Fitting a helical minibinder to the exposed sheet of ThiS

A binder that covers nonpolar side chains on an exposed β-sheet must also accommodate the charged groups around them, which are costly to take out of water. The thiamine biosynthesis protein ThiS from Thermostichus lividus posed this problem, with a patch of valine, isoleucine and alanine bordered by glutamates and arginine-bearing loops.

The target sequence was: MVIYVNGNPHSLERSLSILELCQVLGIHPRLVAIEYNGEILHRQFWQATQVNSGDRLEIVTIVGGG

The starting design, an 89-residue minibinder, was: QPSEREELRRKMEEAAEGLEKYLEEFEKFKNPSEALRDAIEETREFLSALERALEEEEEGEGFDSRAYRVLIRFIHALQKELEELRRSQ

Computed backbone of the complex, before any changes:
Amino acid sequence: MVIYVNGNPHSLERSLSILELCQVLGIHPRLVAIEYNGEILHRQFWQATQVNSGDRLEIVTIVGGG
Amino acid sequence: QPSEREELRRKMEEAAEGLEKYLEEFEKFKNPSEALRDAIEETREFLSALERALEEEEEGEGFDSRAYRVLIRFIHALQKELEELRRSQ
């Protein structure tokens, strides 16, 4: 399956939670804004939200230093 | 698209300023619930981090248009959450 993160395609063998996806992408979960298919997805929902083929995520790290 | 990016930055800064002023009204509330107090603190932390990130942007790479659009939506989502908590108190 393929999803899009910040406009870039990512090939996945199975559905992942948003939290798992952050781990795979090396994204530290502190002060990160996530938009899932056009809607802000609050942190409390990351573990329970599984991605589907064609999903679009926009991820912004707010704190500098990376 | 530099002009779009600059316009989005101004829109994001305007939205953040509005959220700051809105948050100040909540901080005057003397006996907030624990949930509302936590949300106020989290919003303040976000606004502080955003301010630092914008200062660093002037010294290096900053947010692109995509990031500004997401941040604008995030700011509105935070304000909506505060409004909902206030009503339920």

All complexes described here were modeled, and their binding outcomes were predicted rather than measured. Each variant was made from, and compared with, the best design so far, called the reference. In the starting design, helix 3 lay across the target's Ala33, Glu35, Glu58 and Val60, while helix 2 met the target's Leu31 and Ile62.

The first variant was Phe63→Asn + Glu81→Asn. The binder's loop residue Phe63 had rested on target Val60, and Glu81 in helix 3 had grazed target His42. Predicted affinity after these edits was reduced. Asn63 only brushed target Val60 and Thr61, while Asn81 stayed at the fringe. A small amide probably covered the valine less well than a ring, and a new contact between binder Glu56 and target Gly64 did not compensate.

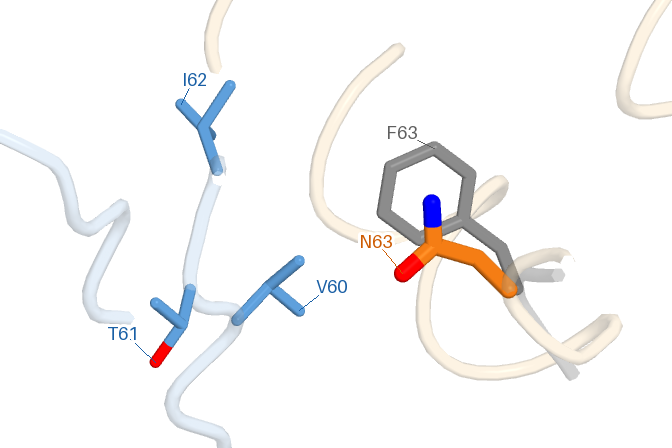
Phe63→Asn is shown near target Val60, Thr61 and Ile62, with the old side chain gray, the new one orange and target residues blue. Here and below, any dashes link polar atoms that lie close in one sampled model; the text follows the consensus of the predictions, so the two can differ.

Arg66→Leu + Phe74→Ile altered helix 3. Arg66 had formed a salt bridge with target Glu58 and hydrogen bonds to target Asn6 and the Ile59 backbone, while Phe74 had covered target Ala33 and Ile40. With these edits, modeled binding came out far weaker than for the reference. No reliable pose emerged, although leucine's inability to make arginine's polar bonds was a plausible contributor.

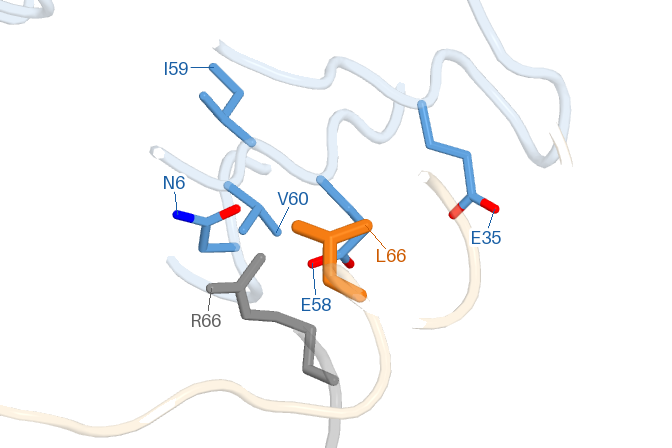
Arg66→Leu is overlaid on the reference pose beside target Asn6, Glu58 and Ile59.

Ala53→Asp + Arg66→Gly removed the same arginine and replaced a helix 2 alanine that had scarcely reached target Ile62. The predicted affinity conferred by this pair trailed that of the reference. Asp53 hydrogen-bonded to the backbone of target Val63, Gly64 and Gly65, and binder Arg52 to that of target Gly64, but Gly66 made no lasting contact. The new bonds apparently did not repay the loss of the arginine, and glycine may also have loosened the helix.

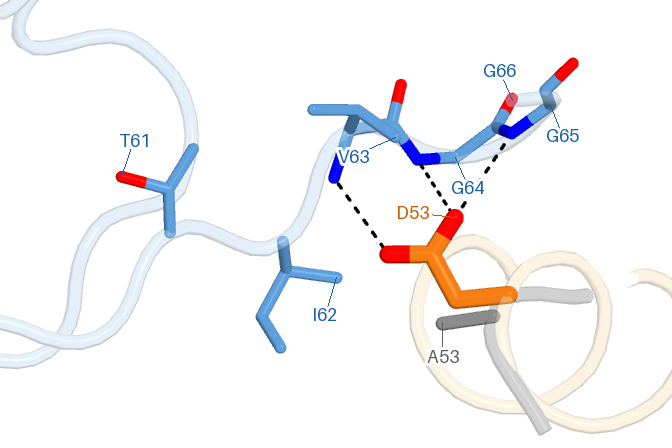
Ala53→Asp is shown with target Ile62, Val63, Gly64 and Gly65.

In Glu45→Val + Leu71→Phe, the helix 2 glutamate had grazed target Leu31, and the helix 3 leucine had sat against target Val60 and Ile62. Computed affinity after the edits was greatly reduced. The binder could not be placed with confidence. The ring may have been too bulky for the leucine's space, but its effect was not isolated.

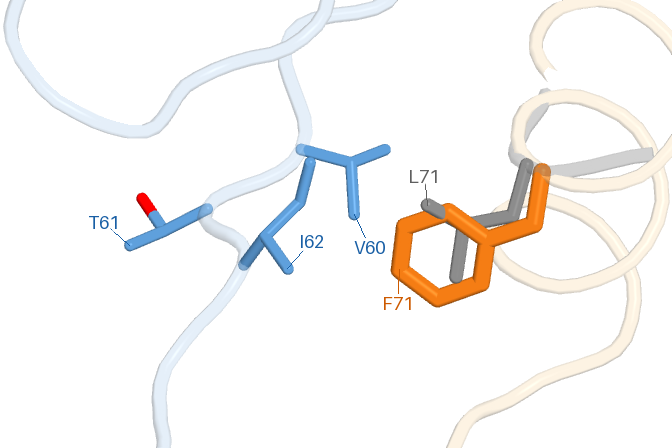
Leu71→Phe is shown with target Val60, Thr61 and Ile62.

Ala53→Ser + Arg73→Leu + Phe74→Leu came next. Arg73 in helix 3 had paired with target Glu35 and leaned on target Ile40, which Phe74 also covered, while Ala53 had lain near target Ile62. With these edits, predicted binding came out much weaker than for the reference. No dependable pose was available to show which change was responsible.

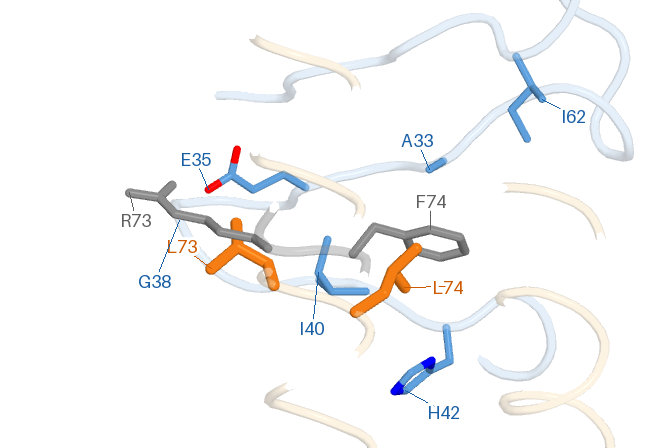
Arg73→Leu + Phe74→Leu is shown with target Ala33, Glu35 and Ile40.

Arg73→Glu + Phe74→Ser reversed the charge facing target Glu35 and removed the ring from target Ala33 and Ile40. The expected affinity fell far behind that of the reference. The arrangement of the complex was uncertain, but repulsion between binder Glu73 and target Glu35 offered a reasonable explanation.

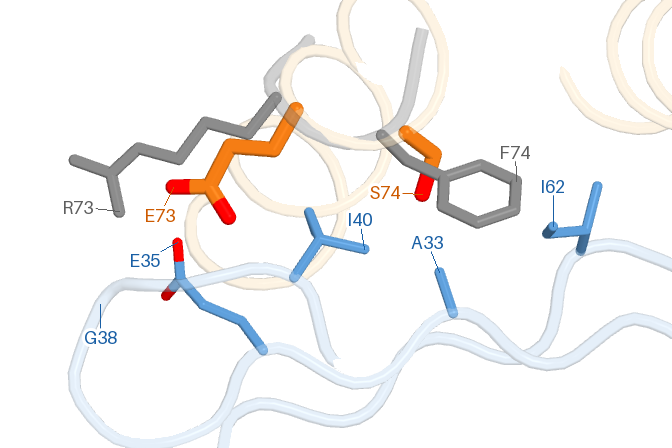
Arg73→Glu + Phe74→Ser is overlaid on the reference pose near target Ala33, Glu35 and Ile40.

Glu45→Ala + Phe63→Val shortened side chains that had skimmed target Leu31 and covered target Val60, respectively. Predicted affinity after the edits dropped sharply. Ala45 remained marginal and the binder's Val63 held no steady contact, although binder Arg66 gained a hydrogen bond to the backbone of target Asn6. The result again suggested that position 63 needed the reach of phenylalanine.

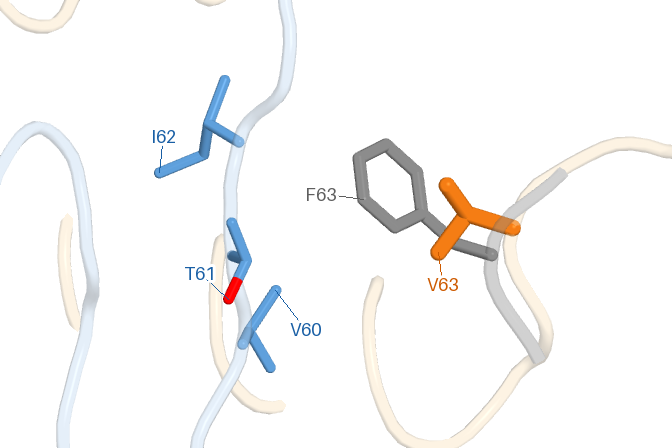
Phe63→Val is shown with target Val60, Thr61 and Ile62.

Arg66→Tyr + Leu71→Gln replaced both the partner of target Glu58 and the leucine over target Val60 and Ile62. With this pair, computed binding came out far weaker than for the reference. The model gave no trustworthy pose. Losing a salt bridge and setting an amide against nonpolar side chains could each have been costly.

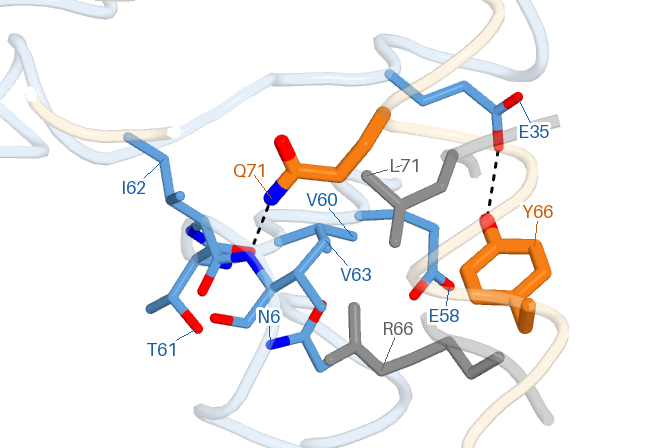
Arg66→Tyr + Leu71→Gln is shown with target Asn6, Glu58, Val60 and Ile62.

In Phe46→Trp + Arg73→Val + Glu81→Leu, the helix 2 phenylalanine had pressed on target Ile62, Arg73 had paired with target Glu35, and Glu81 had grazed target His42. The predicted affinity conferred by the three trailed the reference by a wide margin. Tryptophan might have crowded the interface, but without a reliable pose the cause remained open.

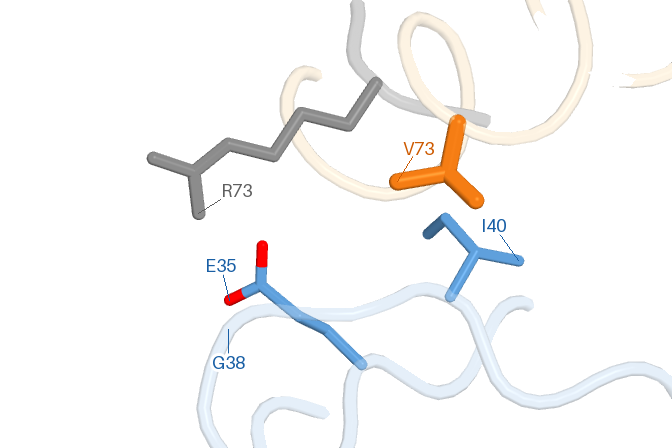
Arg73→Val is overlaid on the reference pose near target Glu35, Gly38 and Ile40.

Glu56→Ala + Ala67→Thr changed a loop residue that had brushed target Gly64 and Gly65 and a helix 3 alanine seated on target Val60. Modeled affinity after these edits was much reduced, and the binder's placement was unresolved. Threonine branches close to the backbone and may have fitted poorly where the helix approached the sheet.

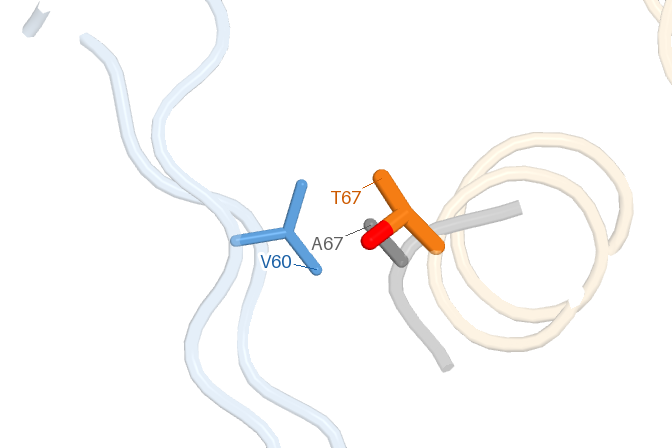
Ala67→Thr is shown with target Val60.

Val70→Ala + Leu71→Tyr edited the middle of helix 3. Val70 had touched target Glu35, Glu58 and Val60, and Leu71 had touched target Val60 and Ile62. With these edits, predicted binding came out far weaker than for the reference. No convincing pose was found. Shrinking one side chain while enlarging its neighbor probably spoiled the match to the sheet.

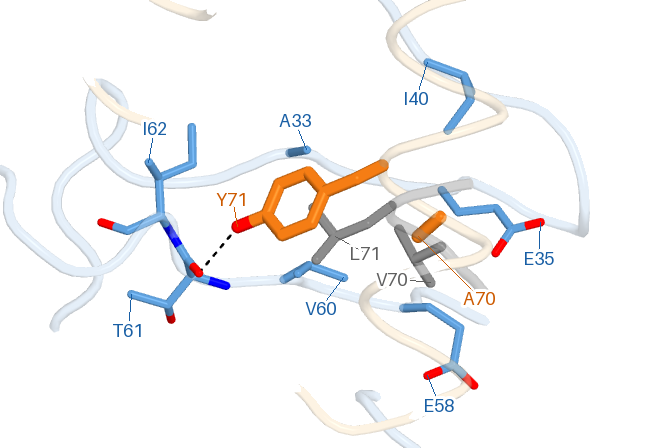
Val70→Ala + Leu71→Tyr is shown with target Glu35, Glu58, Val60 and Ile62.

Glu45→Ile + Glu56→Lys + Phe74→Leu replaced two glutamates, lightly touching target Leu31 and the target's glycine tail, along with the ring over target Ala33 and Ile40. The computed affinity lagged far behind that of the reference. Ile45 had no lasting partner, Lys56 skimmed target Val63 and Gly64, and Leu74 lay against target Glu35 and Ile40. These modest shifts did not explain so large a loss.

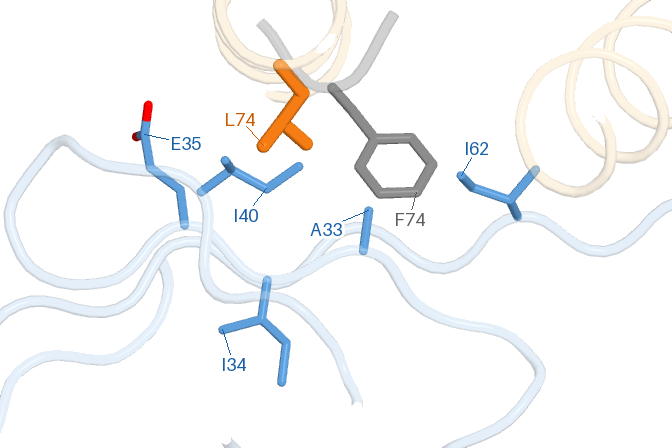
Phe74→Leu is shown with target Ala33, Glu35 and Ile40.

Asp38→Glu + Leu78→Gln changed residues in helices 2 and 3 that had made no steady contact with the target. Predicted affinity after the edits improved, and this variant became the reference. Glu38 still had no partner, Gln78 just reached target His42, and binder Glu45 gained a salt bridge with target Arg30. The benefit may therefore have been indirect, and it could not be assigned to either edit alone.

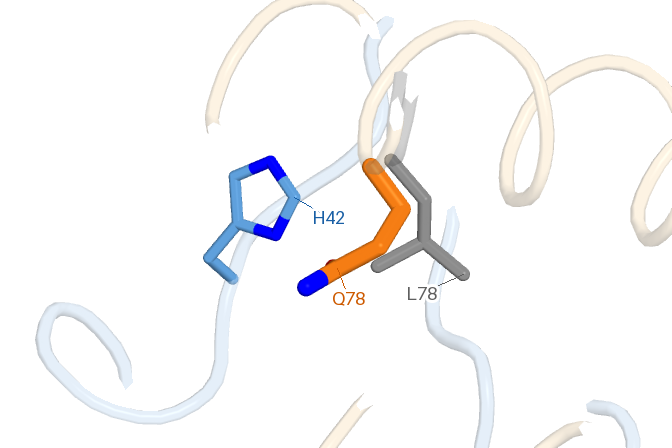
Leu78→Gln is shown with target His42.

Glu42→Lys + Leu71→Arg was made on this new reference, where Glu42 in helix 2 had grazed target Arg43 and Leu71 still covered target Val60 and Ile62. With these edits, modeled binding came out far weaker. The binder shifted, and Arg71 retained only target Val60. New contacts formed, including binder Ala49 with target Val63, but binder Glu45 lost its bridge to target Arg30, and both binder residues left target Leu31. A charge probably suited the nonpolar patch poorly, and target Arg43 may have repelled the lysine.

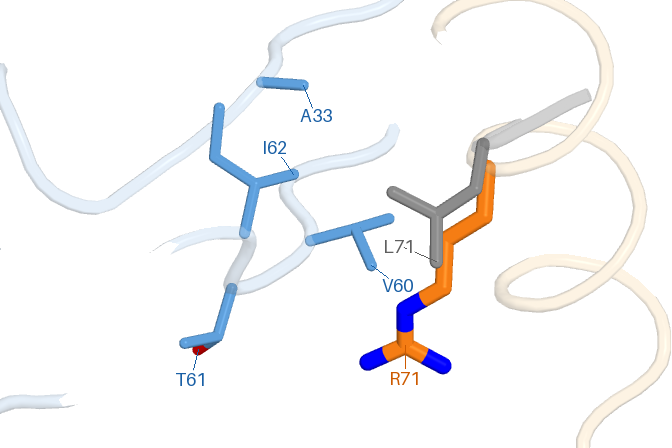
Leu71→Arg is shown with target Ala33, Val60 and Ile62.

Arg73→Gly + Phe74→Ser replaced the arginine paired with target Glu35 and the ring over target Ala33 and Ile40. The predicted affinity conferred by these edits exceeded that of the reference, and both were carried forward. The new residues hardly touched the target. Binder Val70 exchanged target Glu58 for Ala33, and binder Ala77 moved from target Ile40 to His42, suggesting that less bulk let the helix settle differently. Neither old side chain was thus indispensable. The earlier Ser74 variant had differed in carrying Glu73, but also in lacking Glu38 and Gln78, so charge was only one possible cause of the contrast.

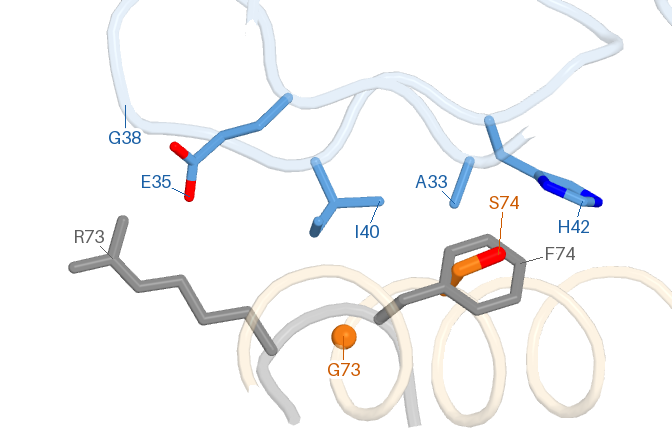
Arg73→Gly + Phe74→Ser is shown with target Ala33, Glu35, Ile40 and His42.

In Glu24→Arg + Glu42→Ala + Ala77→Leu, the helix 1 glutamate had lacked a target contact, Glu42 had by now formed a salt bridge with target Arg43, and Ala77 had rested on target His42. Expected affinity after the edits was essentially unchanged, so the reference was kept. Arg24 remained unengaged, Ala42 lay against target Arg30 and Arg43, and Leu77 spanned target Ile40 and His42. A new salt bridge from binder Glu41 to target Arg30 may have offset the one lost.

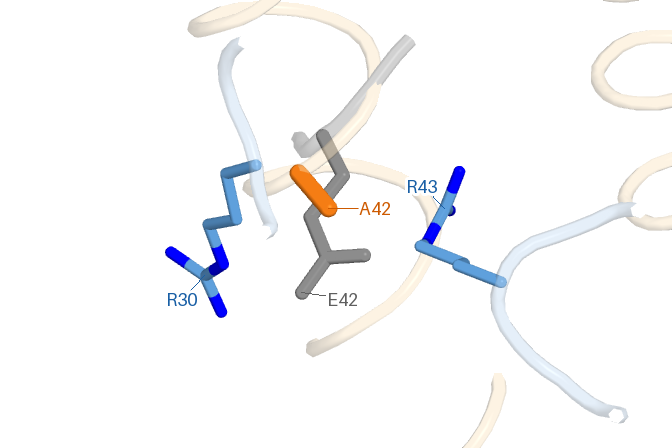
Glu42→Ala is shown with target Arg30 and Arg43.

Glu42→Ala + Ala67→Ser + Val70→Ile replaced the same partner of target Arg43, the alanine on target Val60, and the valine over target Ala33, Glu35 and Val60. With these edits, predicted binding came out stronger than for the reference, and all three were kept. Ala42 again met both target arginines as binder Glu41 paired with target Arg30. Ser67 stayed on target Val60, and Ile70 added target Ile40 to the valine's contacts. Fuller coverage by isoleucine was a plausible source of the gain, although no variant isolated it.

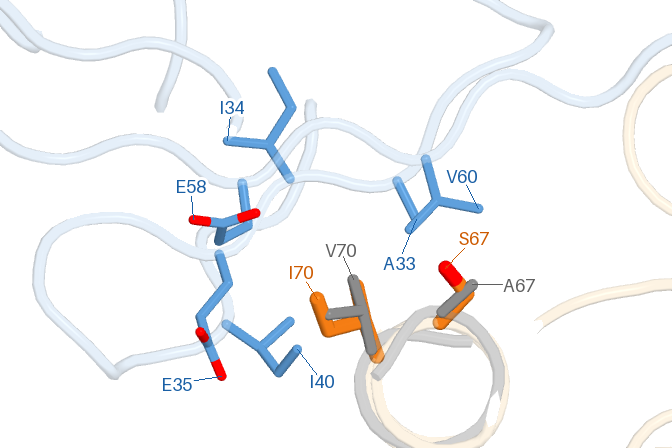
Ala67→Ser + Val70→Ile is shown with target Ala33, Glu35, Ile40 and Val60.

This variant was the best overall, carrying Asp38→Glu + Glu42→Ala + Ala67→Ser + Val70→Ile + Arg73→Gly + Phe74→Ser + Leu78→Gln. Its interface was modeled with confidence, and its predicted binding was far better than that of the starting design.

Its sequence was: QPSEREELRRKMEEAAEGLEKYLEEFEKFKNPSEALREAIEATREFLSALERALEEEEEGEGFDSRSYRILIGSIHAQQKELEELRRSQ

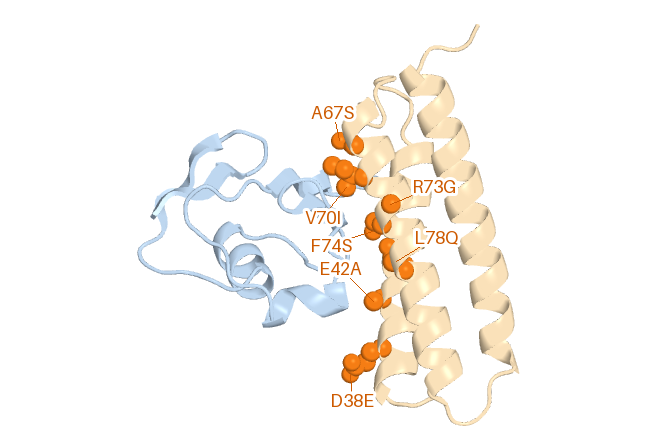
The final complex is shown with the target pale blue, the binder pale orange and side chains that differ from the start as orange spheres.

The predictions favored a nonpolar cover for target Val60 and Ile62, supplied by binder Phe46, Ala49, Leu50, Phe63 and Leu71, with a small residue at position 67 and isoleucine at 70 reaching across the sheet. Around this center they favored complementary polar groups. Binder Arg66 paired with target Glu35 and Glu58, binder Glu41 and Glu45 paired with target Arg30, and binder Gln78 and Glu81 engaged target His42 and Arg43. Small residues suited binder position 42 and, together in the later designs, positions 73 and 74.

The predictions disfavored every variant that replaced binder Phe63, Arg66 or Glu45, or that put an aromatic, polar or charged side chain in place of Leu71. They also disfavored variants with branched aliphatic residues at 73 or 74, or with like charges facing target Glu35 or Arg43. Because the edits always came in groups, these preferences were better supported as combinations than as rules for single positions.